# Nanobody mutations at the interface with a Herbaspirillum polyketide cyclase family protein

The target was a polyketide cyclase/dehydrase/lipid transport protein from Herbaspirillum, and the sequence used may represent a single domain. The site comprised a largely nonpolar strand surface, adjoining helices and several loops, some rich in glycine.

Target sequence: MSAPLPVLVLHVTLPVAAAQAYAFLADPRNMAQWASGLGQGLTQEGGAWVAEGETGKVSIRFAEPNPYGVLDHEVTLPGGARVAVPMRVVANGDAASELTFILFRQPGMDDKKFAEDAQWVMHDLQALQRLLSPPADSAGQAAAPAP

Starting sequence of the binder, a 126-residue nanobody (VHH): QVQLQESGGGLVAAGGSLRLSCAASGNIDRLYVMGWYRQAPGKERELVASISSGGTTNYADSVKGRFTISRDNAKNTVYLAMASLKPEDTAVYYCAAMDYYYPYRAYVSEKDYDYWGQGTQVTVSS

A model of the two together, with the target as the first chain:
């Protein structure tokens, strides 16, 4: 039996309703627009979604569509290691939502490496936030990204 | 911490061969990509070859067909077999390794490698 890993719960407020955020995030074809490192994006291979690059194949298996905002996925890295990524989006009023990302400190990882991983996750979540934000010179309510 | 130590460099005539070794020590059970970079005088450091823990290899175009990367997990060692060497292969060769981290990395860059060796000189005479 293994001890529980240390964890960070990272989050960002998205300027769209939860249903809009979920629809965007639940579509694997959108993932490379915000998650850095996936290059040209994911293509479907059977029951998984893959990006093939210089390090080899990264494959991702997503949670089934659901009404609860659950966006959990499992990543298989080159060489076969598997990483769970718990994610969920919930409403924060009628026009905004909160996205959570649980980051586990892997065994043997020191504080510096864990802080670097957290910075990468926050960079991606902030990119997602900007992606879903209206242009700066228009009214925020009227200019929200299209569902 | 992981430490990487290169060996096997030296002076060789054009057309010759060398085999570089990189021994890894410390907490190595998390290393999923290891590779070789090189830096010629006055040039940027560039990828030569990489190999994942599952055996997936990647090569720079300039060395395809001449260089072979391999990995011996029992000895925690990565090798670069270099054949048909050219004067433009003259460089310091660095072993590098990447551990598990933020999971969306099918594409990586030099800055993403966590551990680096001290380098070994390869000089190819004309």

All structures and outcomes below were computed from a structural model, and although plausible, they have not been verified by measurement. Residues are numbered sequentially along each chain, not by an antibody scheme. Each design was made from, and compared with, the best design at that point, called the parent.

Of the binder's three variable loops, CDR3 supplied most of the starting contacts. Binder Y102 lay against target W120, V121 and D124, binder Y104 sat among mostly nonpolar side chains, and binder A106 and Y107 formed backbone hydrogen bonds with target loops. CDR1 reached target T55, P107 and G108, and CDR2 met target E54.

## The CDR3 pocket and neighbouring CDR2 contacts

With S50H, G54S and Y104W in place, predicted binding stayed about level. In CDR3, binder Y104 had occupied a pocket formed by target M31, A35, L38, I60, H73 and V75, and had hydrogen-bonded to H73. Tryptophan gave up that bond and the I60 contact but reached target W34, V85 and F101. In CDR2, binder H50 and S54 rested against target E54 and P78, respectively, where the original residues had only grazed the surface. The pocket appeared to accept a larger aromatic ring, with added packing perhaps offsetting the lost bond. The starting design remained the parent.

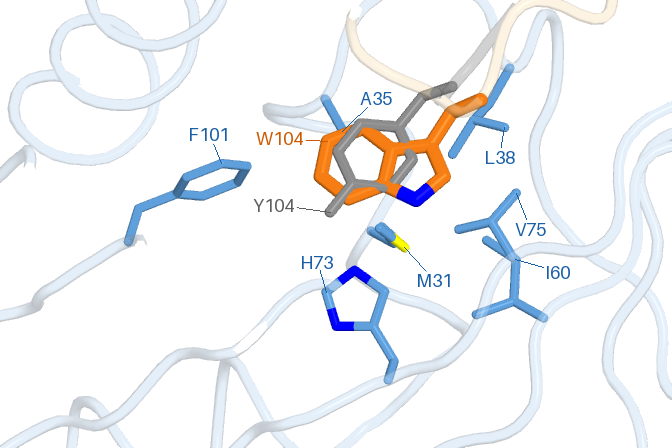
Binder mutation Y104W, with the old side chain in gray, the new one in orange, and target M31, A35, L38, I60, H73, V75 and F101 in blue. Only one of the repeated predictions is pictured each time, with dashes for its possible hydrogen bonds; the text follows the consensus of the predictions, so the two can differ.

The predicted effect of R105M, A106T and D114Q, all in CDR3, was to weaken binding. In the parent, the backbone of binder R105 bonded to target T55, and binder D114 formed a salt bridge with target K113 while lying near the like-charged E116. Binder A106 paired its backbone with target G37, E54 and T55 and fitted against A51 and V58. The variant could not be placed reliably on the target. Crowding by the branched threonine and loss of the salt bridge were both plausible causes, but their effects were not separated. None of the mutations was kept.

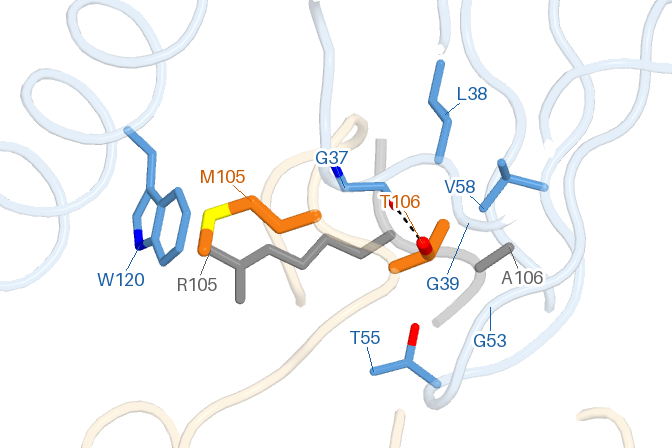
Binder mutations A106T and R105M, with target G37, L38, G39, G53, T55, V58 and W120.

In the S52Y and T56V variant, the modelled association with the target was weaker than in the parent. Both CDR2 residues had made only glancing contact, binder S52 with target T55, P78 and G79, and binder T56 with target T55 and G56. No dependable structure of the complex emerged. A tyrosine may have been too large for the space between these target loops, although the valine could also have contributed. The pair was discarded.

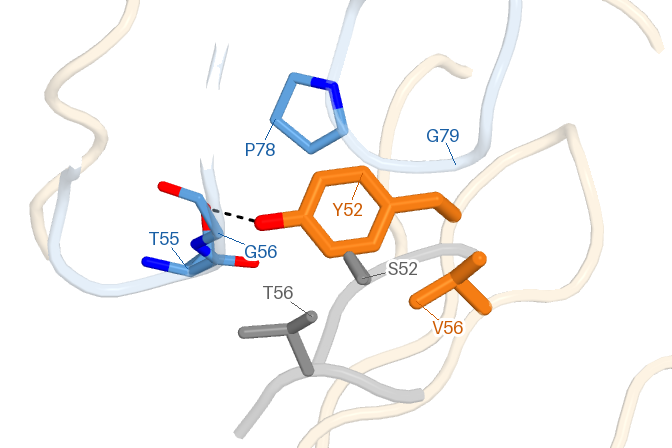
Binder mutations S52Y and T56V, with target T55, G56, P78 and G79.

## The rim around target L77 and P78

With S53Q and Y100F introduced, computed binding was essentially unchanged. In CDR3, binder Y100 had leaned on target L77, and phenylalanine extended this contact to V83, Q106 and M109. In CDR2, binder S53 had brushed target P78 and G79, whereas glutamine found no consistent partner. The less polar ring seemed compatible with this mostly nonpolar patch, but the broader contact brought no net advantage, and the parent was retained.

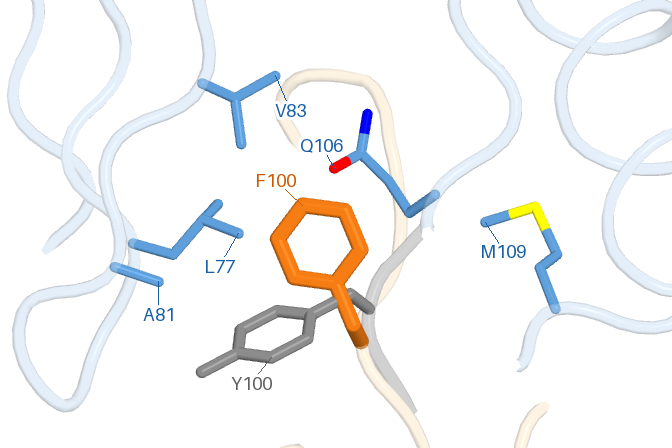
Binder mutation Y100F, with target L77, A81, V83, Q106 and M109.

What Y100D and Y104K did to predicted binding was weaken it. Both replaced a CDR3 aromatic ring with a charged group, one beside target L77 and the other within the pocket lined by target M31, L38, I60 and V75. The variant's position on the target was uncertain, so its contacts could not be assigned. Burying lysine among nonpolar residues generally carries a high desolvation cost, which offered a likely explanation without excluding a role for the aspartate. Neither mutation was carried forward.

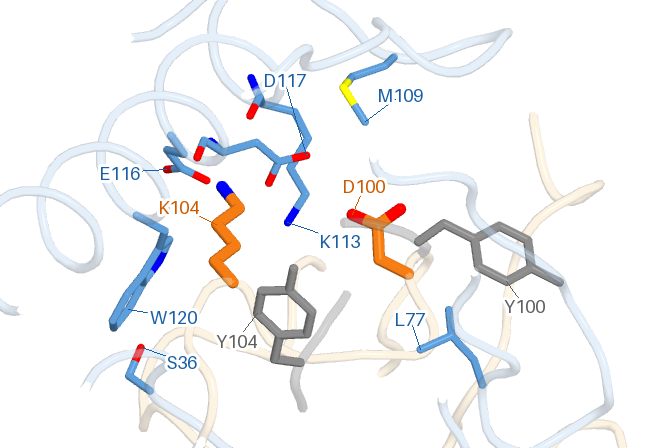
Binder mutations Y104K and Y100D, with the variant superimposed on the parent's pose near target S36, L77, M109, K113, E116, D117 and W120.

The Y32F and S53T variant was predicted to bind about as strongly as the parent. In CDR1, binder Y32 had only skimmed target P78, and phenylalanine settled against target L77. Binder T53 made no lasting contact. Elsewhere, binder Y104 gained target F101 and the backbone of binder V108 bonded to target E54, while binder P103 lost target V83. These small rearrangements apparently balanced out or mattered little, and the parent stood.

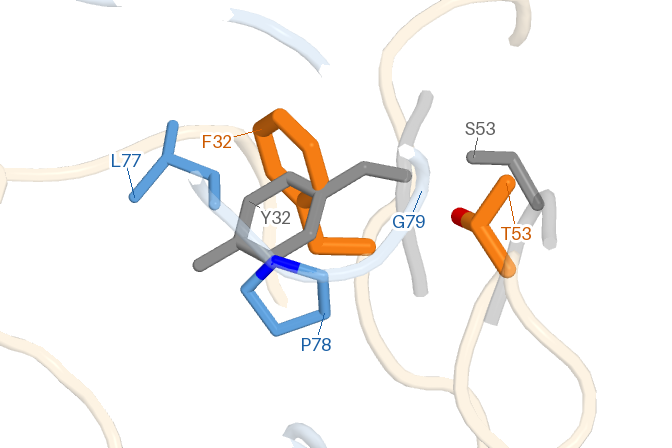
Binder mutations Y32F and S53T, with target L77, P78 and G79.

With Y32S alone, expected binding again stayed level. Serine lost the tyrosine's marginal contact with target P78, and once more binder Y104 gained target F101 as binder P103 left target V83. The ring at binder position 32 therefore seemed dispensable. The mutation was not adopted.

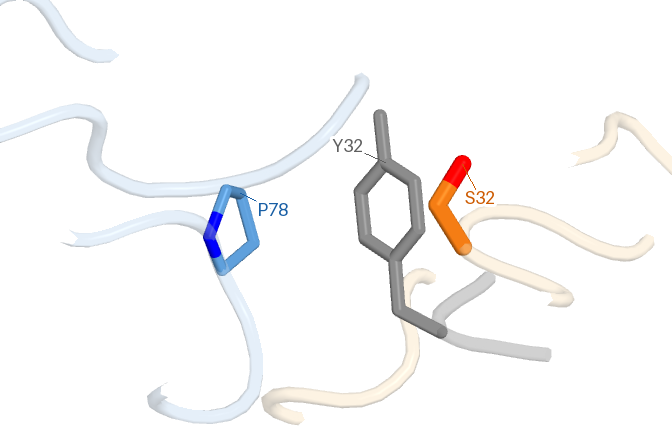
Binder mutation Y32S, with target P78.

## CDR1 and the target loop from Q106 to D110

The computed effect of D29F was to strengthen binding. Binder D29, in CDR1, had no stable contact with the target, whereas phenylalanine lay against target Q106, G108, M109 and K113. Nearby, binder N27 gained a hydrogen bond to target D110. An aromatic ring can cover methionine and the aliphatic portions of glutamine and lysine, so the gain probably came from engaging surface that aspartate had left unused. This design became the parent.

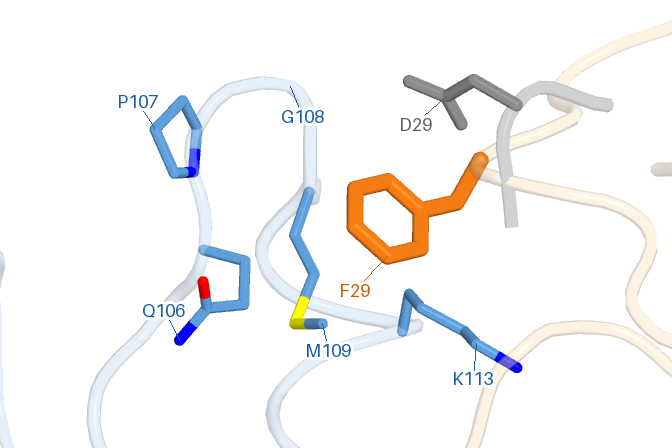
Binder mutation D29F, with the previous binder superimposed on the new pose beside target Q106, P107, G108, M109 and K113.

## The target loops around G37 and E54

In the V108T variant, predicted binding was far weaker than in the parent. Binder V108, in CDR3, made only slight contact with target E54 and T55, and the variant yielded no trustworthy arrangement of the complex. Threonine is close to valine in shape but replaces a methyl group with a hydroxyl. The contacts did not explain so large a loss, although an effect on CDR3 conformation was possible. Valine was retained.

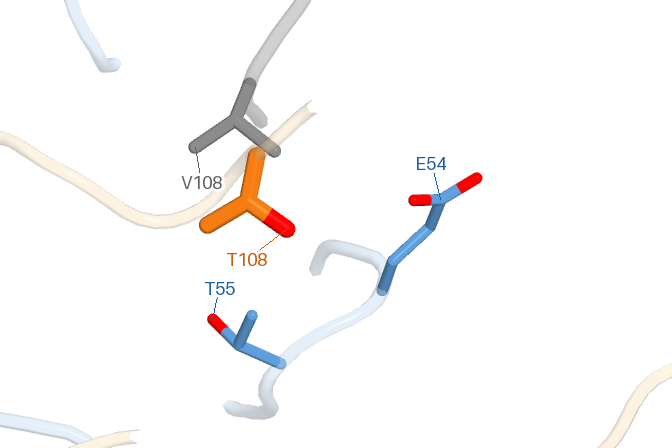
Binder mutation V108T, with target E54 and T55.

With A106P in place, modelled binding fell sharply. Binder A106 had joined CDR3 to target G37, E54 and T55 through backbone hydrogen bonds, while fitting against target A51 and V58. Proline lacks an amide hydrogen and restricts backbone geometry, so it probably disrupted this pairing, though the variant could not be positioned well enough to show it. The parent was unchanged.

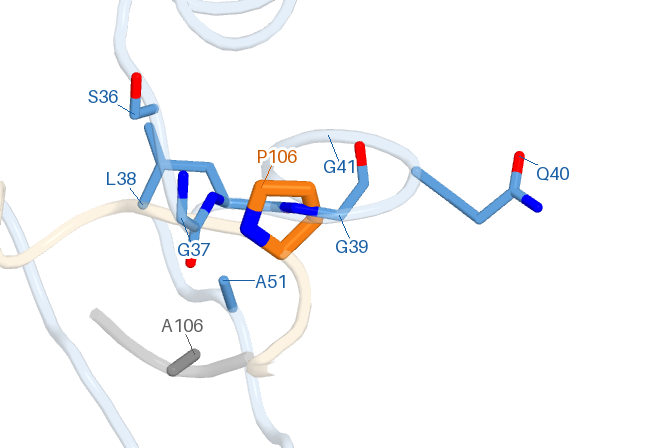
Binder mutation A106P, with the variant overlaid on the parent's pose beside target S36, G37, L38, G39, Q40, G41 and A51.

Together, N58K and M98L strengthened predicted binding. In CDR2, binder N58 had touched target E54 and hydrogen-bonded to its backbone. Lysine kept the packing and exchanged the hydrogen bond for a salt bridge with the E54 side chain. Binder position 98, in CDR3, had no persistent target contact as either residue. Binder Y104 also gained target F101 and binder V108 closed on target E54, while binder T56 lost target T55. Charge pairing was the most evident explanation, but an indirect contribution from leucine could not be excluded. Both mutations joined D29F in the parent.

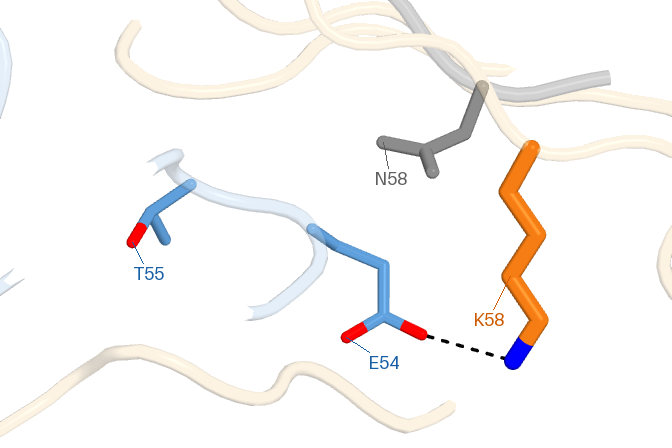
Binder mutation N58K, with target E54 and T55.

## Polar contacts of CDR1 and CDR3

In the N27Y variant, the computed interaction was weaker than in the parent. Binder N27 had hydrogen-bonded to target D110. Tyrosine instead lay against D110 and bonded to the backbone of target G108. The compact amide appeared better matched to this acidic loop residue than a bulky ring, even one that found another hydrogen bond. Asparagine was kept.

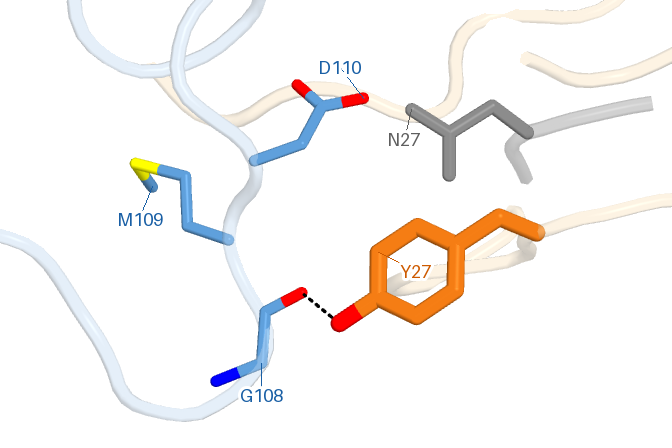
Binder mutation N27Y, with target G108, M109 and D110.

With Y32N, Y100Q and Y107F in place, predicted binding rose. Binder Y32 had grazed target L77, and asparagine made no regular contact. Binder Y100, which in this parent lay against target E116 and W120 and hydrogen-bonded to W120, gave way to a glutamine that kept only the W120 packing. Binder F107 preserved the backbone bond to target G37 and the contacts with G37, L38, G39, E52 and G53, but lost the tyrosine's bond to the E52 backbone.

Elsewhere, binder Y102 gained hydrogen bonds with target S36 and D117, and binder D99 lost contact with target K113. Because the mutated residues themselves gained no contacts, the benefit may have come from a better seating of CDR3. It could not be assigned to any one mutation, and all three were carried forward.

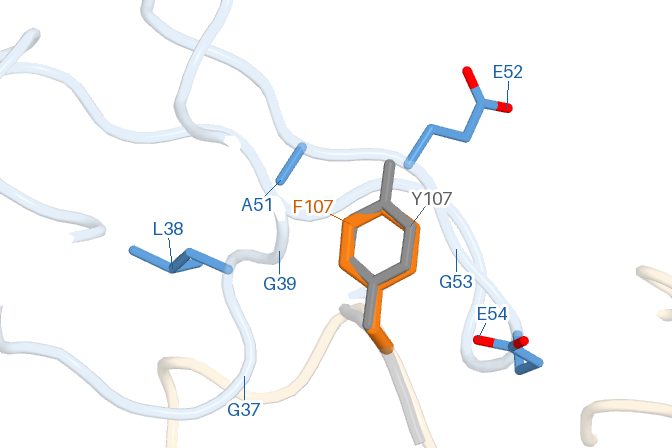
Binder mutation Y107F, with target G37, L38, G39, A51, E52, G53 and E54.

## The pocket at target H73 and the surface at E54

The modelled effect of F29D, K58N and Y104F was to weaken binding greatly. The two reversions removed the binder ring that rested on target M109 and the lysine that paired with target E54. Y104F removed the hydroxyl available to bond with target H73. No reliable complex was obtained. Since D29 had already proved less favorable than F29, and K58 had been part of an earlier gain, the loss could not be attributed to the hydroxyl alone. The design was set aside.

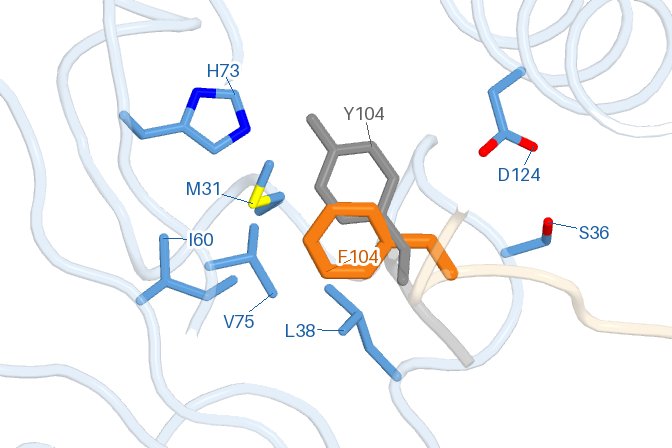
Binder mutation Y104F, with target M31, S36, L38, I60, H73, V75 and D124.

In the V33Q and S50Y variant, expected binding was far weaker than in the parent. Binder V33, in CDR1, had rested on target T55, while binder S50, in CDR2, scarcely reached target E54. Both new side chains pressed against E54, and binder K58 and V108 lost their packing on it, along with the K58 salt bridge. The larger residues seemed to displace the glutamate's existing partners. New contacts from binder D112 to target W120 and from binder Y115 to target E116 did not compensate, and neither mutation was kept.

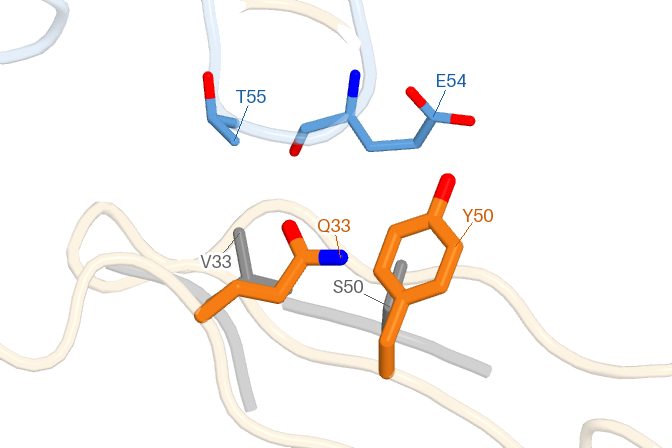
Binder mutations V33Q and S50Y, with target E54 and T55.

With Y104M in place, predicted binding fell. Binder Y104 had contacted target M31, A35, L38, I60, H73, V75 and F101, whereas methionine reached only M31 and H73 and made no hydrogen bond. Binder Y102 also lost its hold on target S36, although binder P103 regained target V83. Nonpolar character alone thus appeared insufficient, probably because a slender, flexible side chain filled the pocket less well than a ring. Tyrosine was retained.

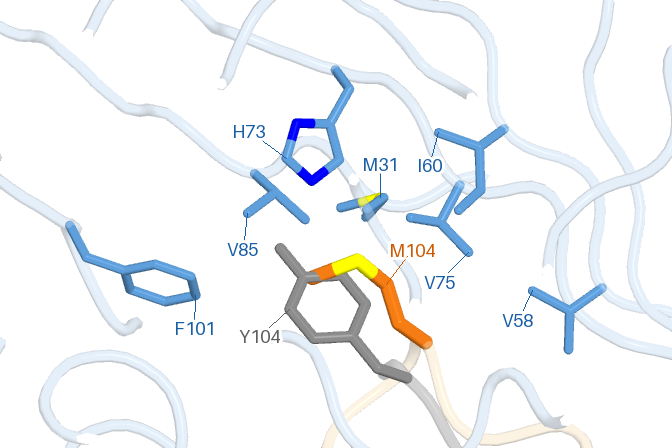
Binder mutation Y104M, with target M31, V58, I60, H73, V75, V85 and F101.

## The complete interface

The best design overall carried D29F, Y32N, N58K, M98L, Y100Q and Y107F. It was predicted to bind far better than the starting nanobody, and its interface was modelled with confidence.

Final sequence: QVQLQESGGGLVAAGGSLRLSCAASGNIFRLNVMGWYRQAPGKERELVASISSGGTTKYADSVKGRFTISRDNAKNTVYLAMASLKPEDTAVYYCAALDQYYPYRAFVSEKDYDYWGQGTQVTVSS

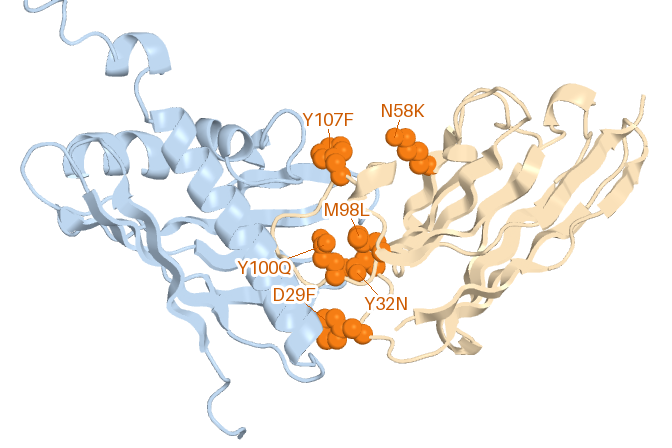
The whole final complex, with the target in pale blue, the binder in pale orange and the side chains that differ from the start as orange spheres.

The predictions favored an interface carried by binder residues 102 to 108 of CDR3. Position 104 suited a large aromatic residue, with tyrosine filling the pocket and bonding to target H73, and tryptophan tolerated in one combination. Binder Y102, which was never varied, lay along the target helix bearing W120 and D124. Alanine at binder position 106 allowed close backbone pairing with the target loops, a ring at 107 covered their glycines without needing a hydroxyl, and valine was strongly preferred to threonine at 108.

Around this core, the predictions favored binder F29 against target M109, binder N27 beside target D110 and, in combination with L98, binder K58 opposite target E54. Binder positions 32, 53 and 100 accepted several side chains. The mutations disfavored on their own were N27Y, Y104M, A106P and V108T. Combined mutations suggested, less directly, avoiding charge in the pocket, branching at binder position 106, and bulky residues at binder positions 33, 50 and 52 that could crowd target E54 and T55.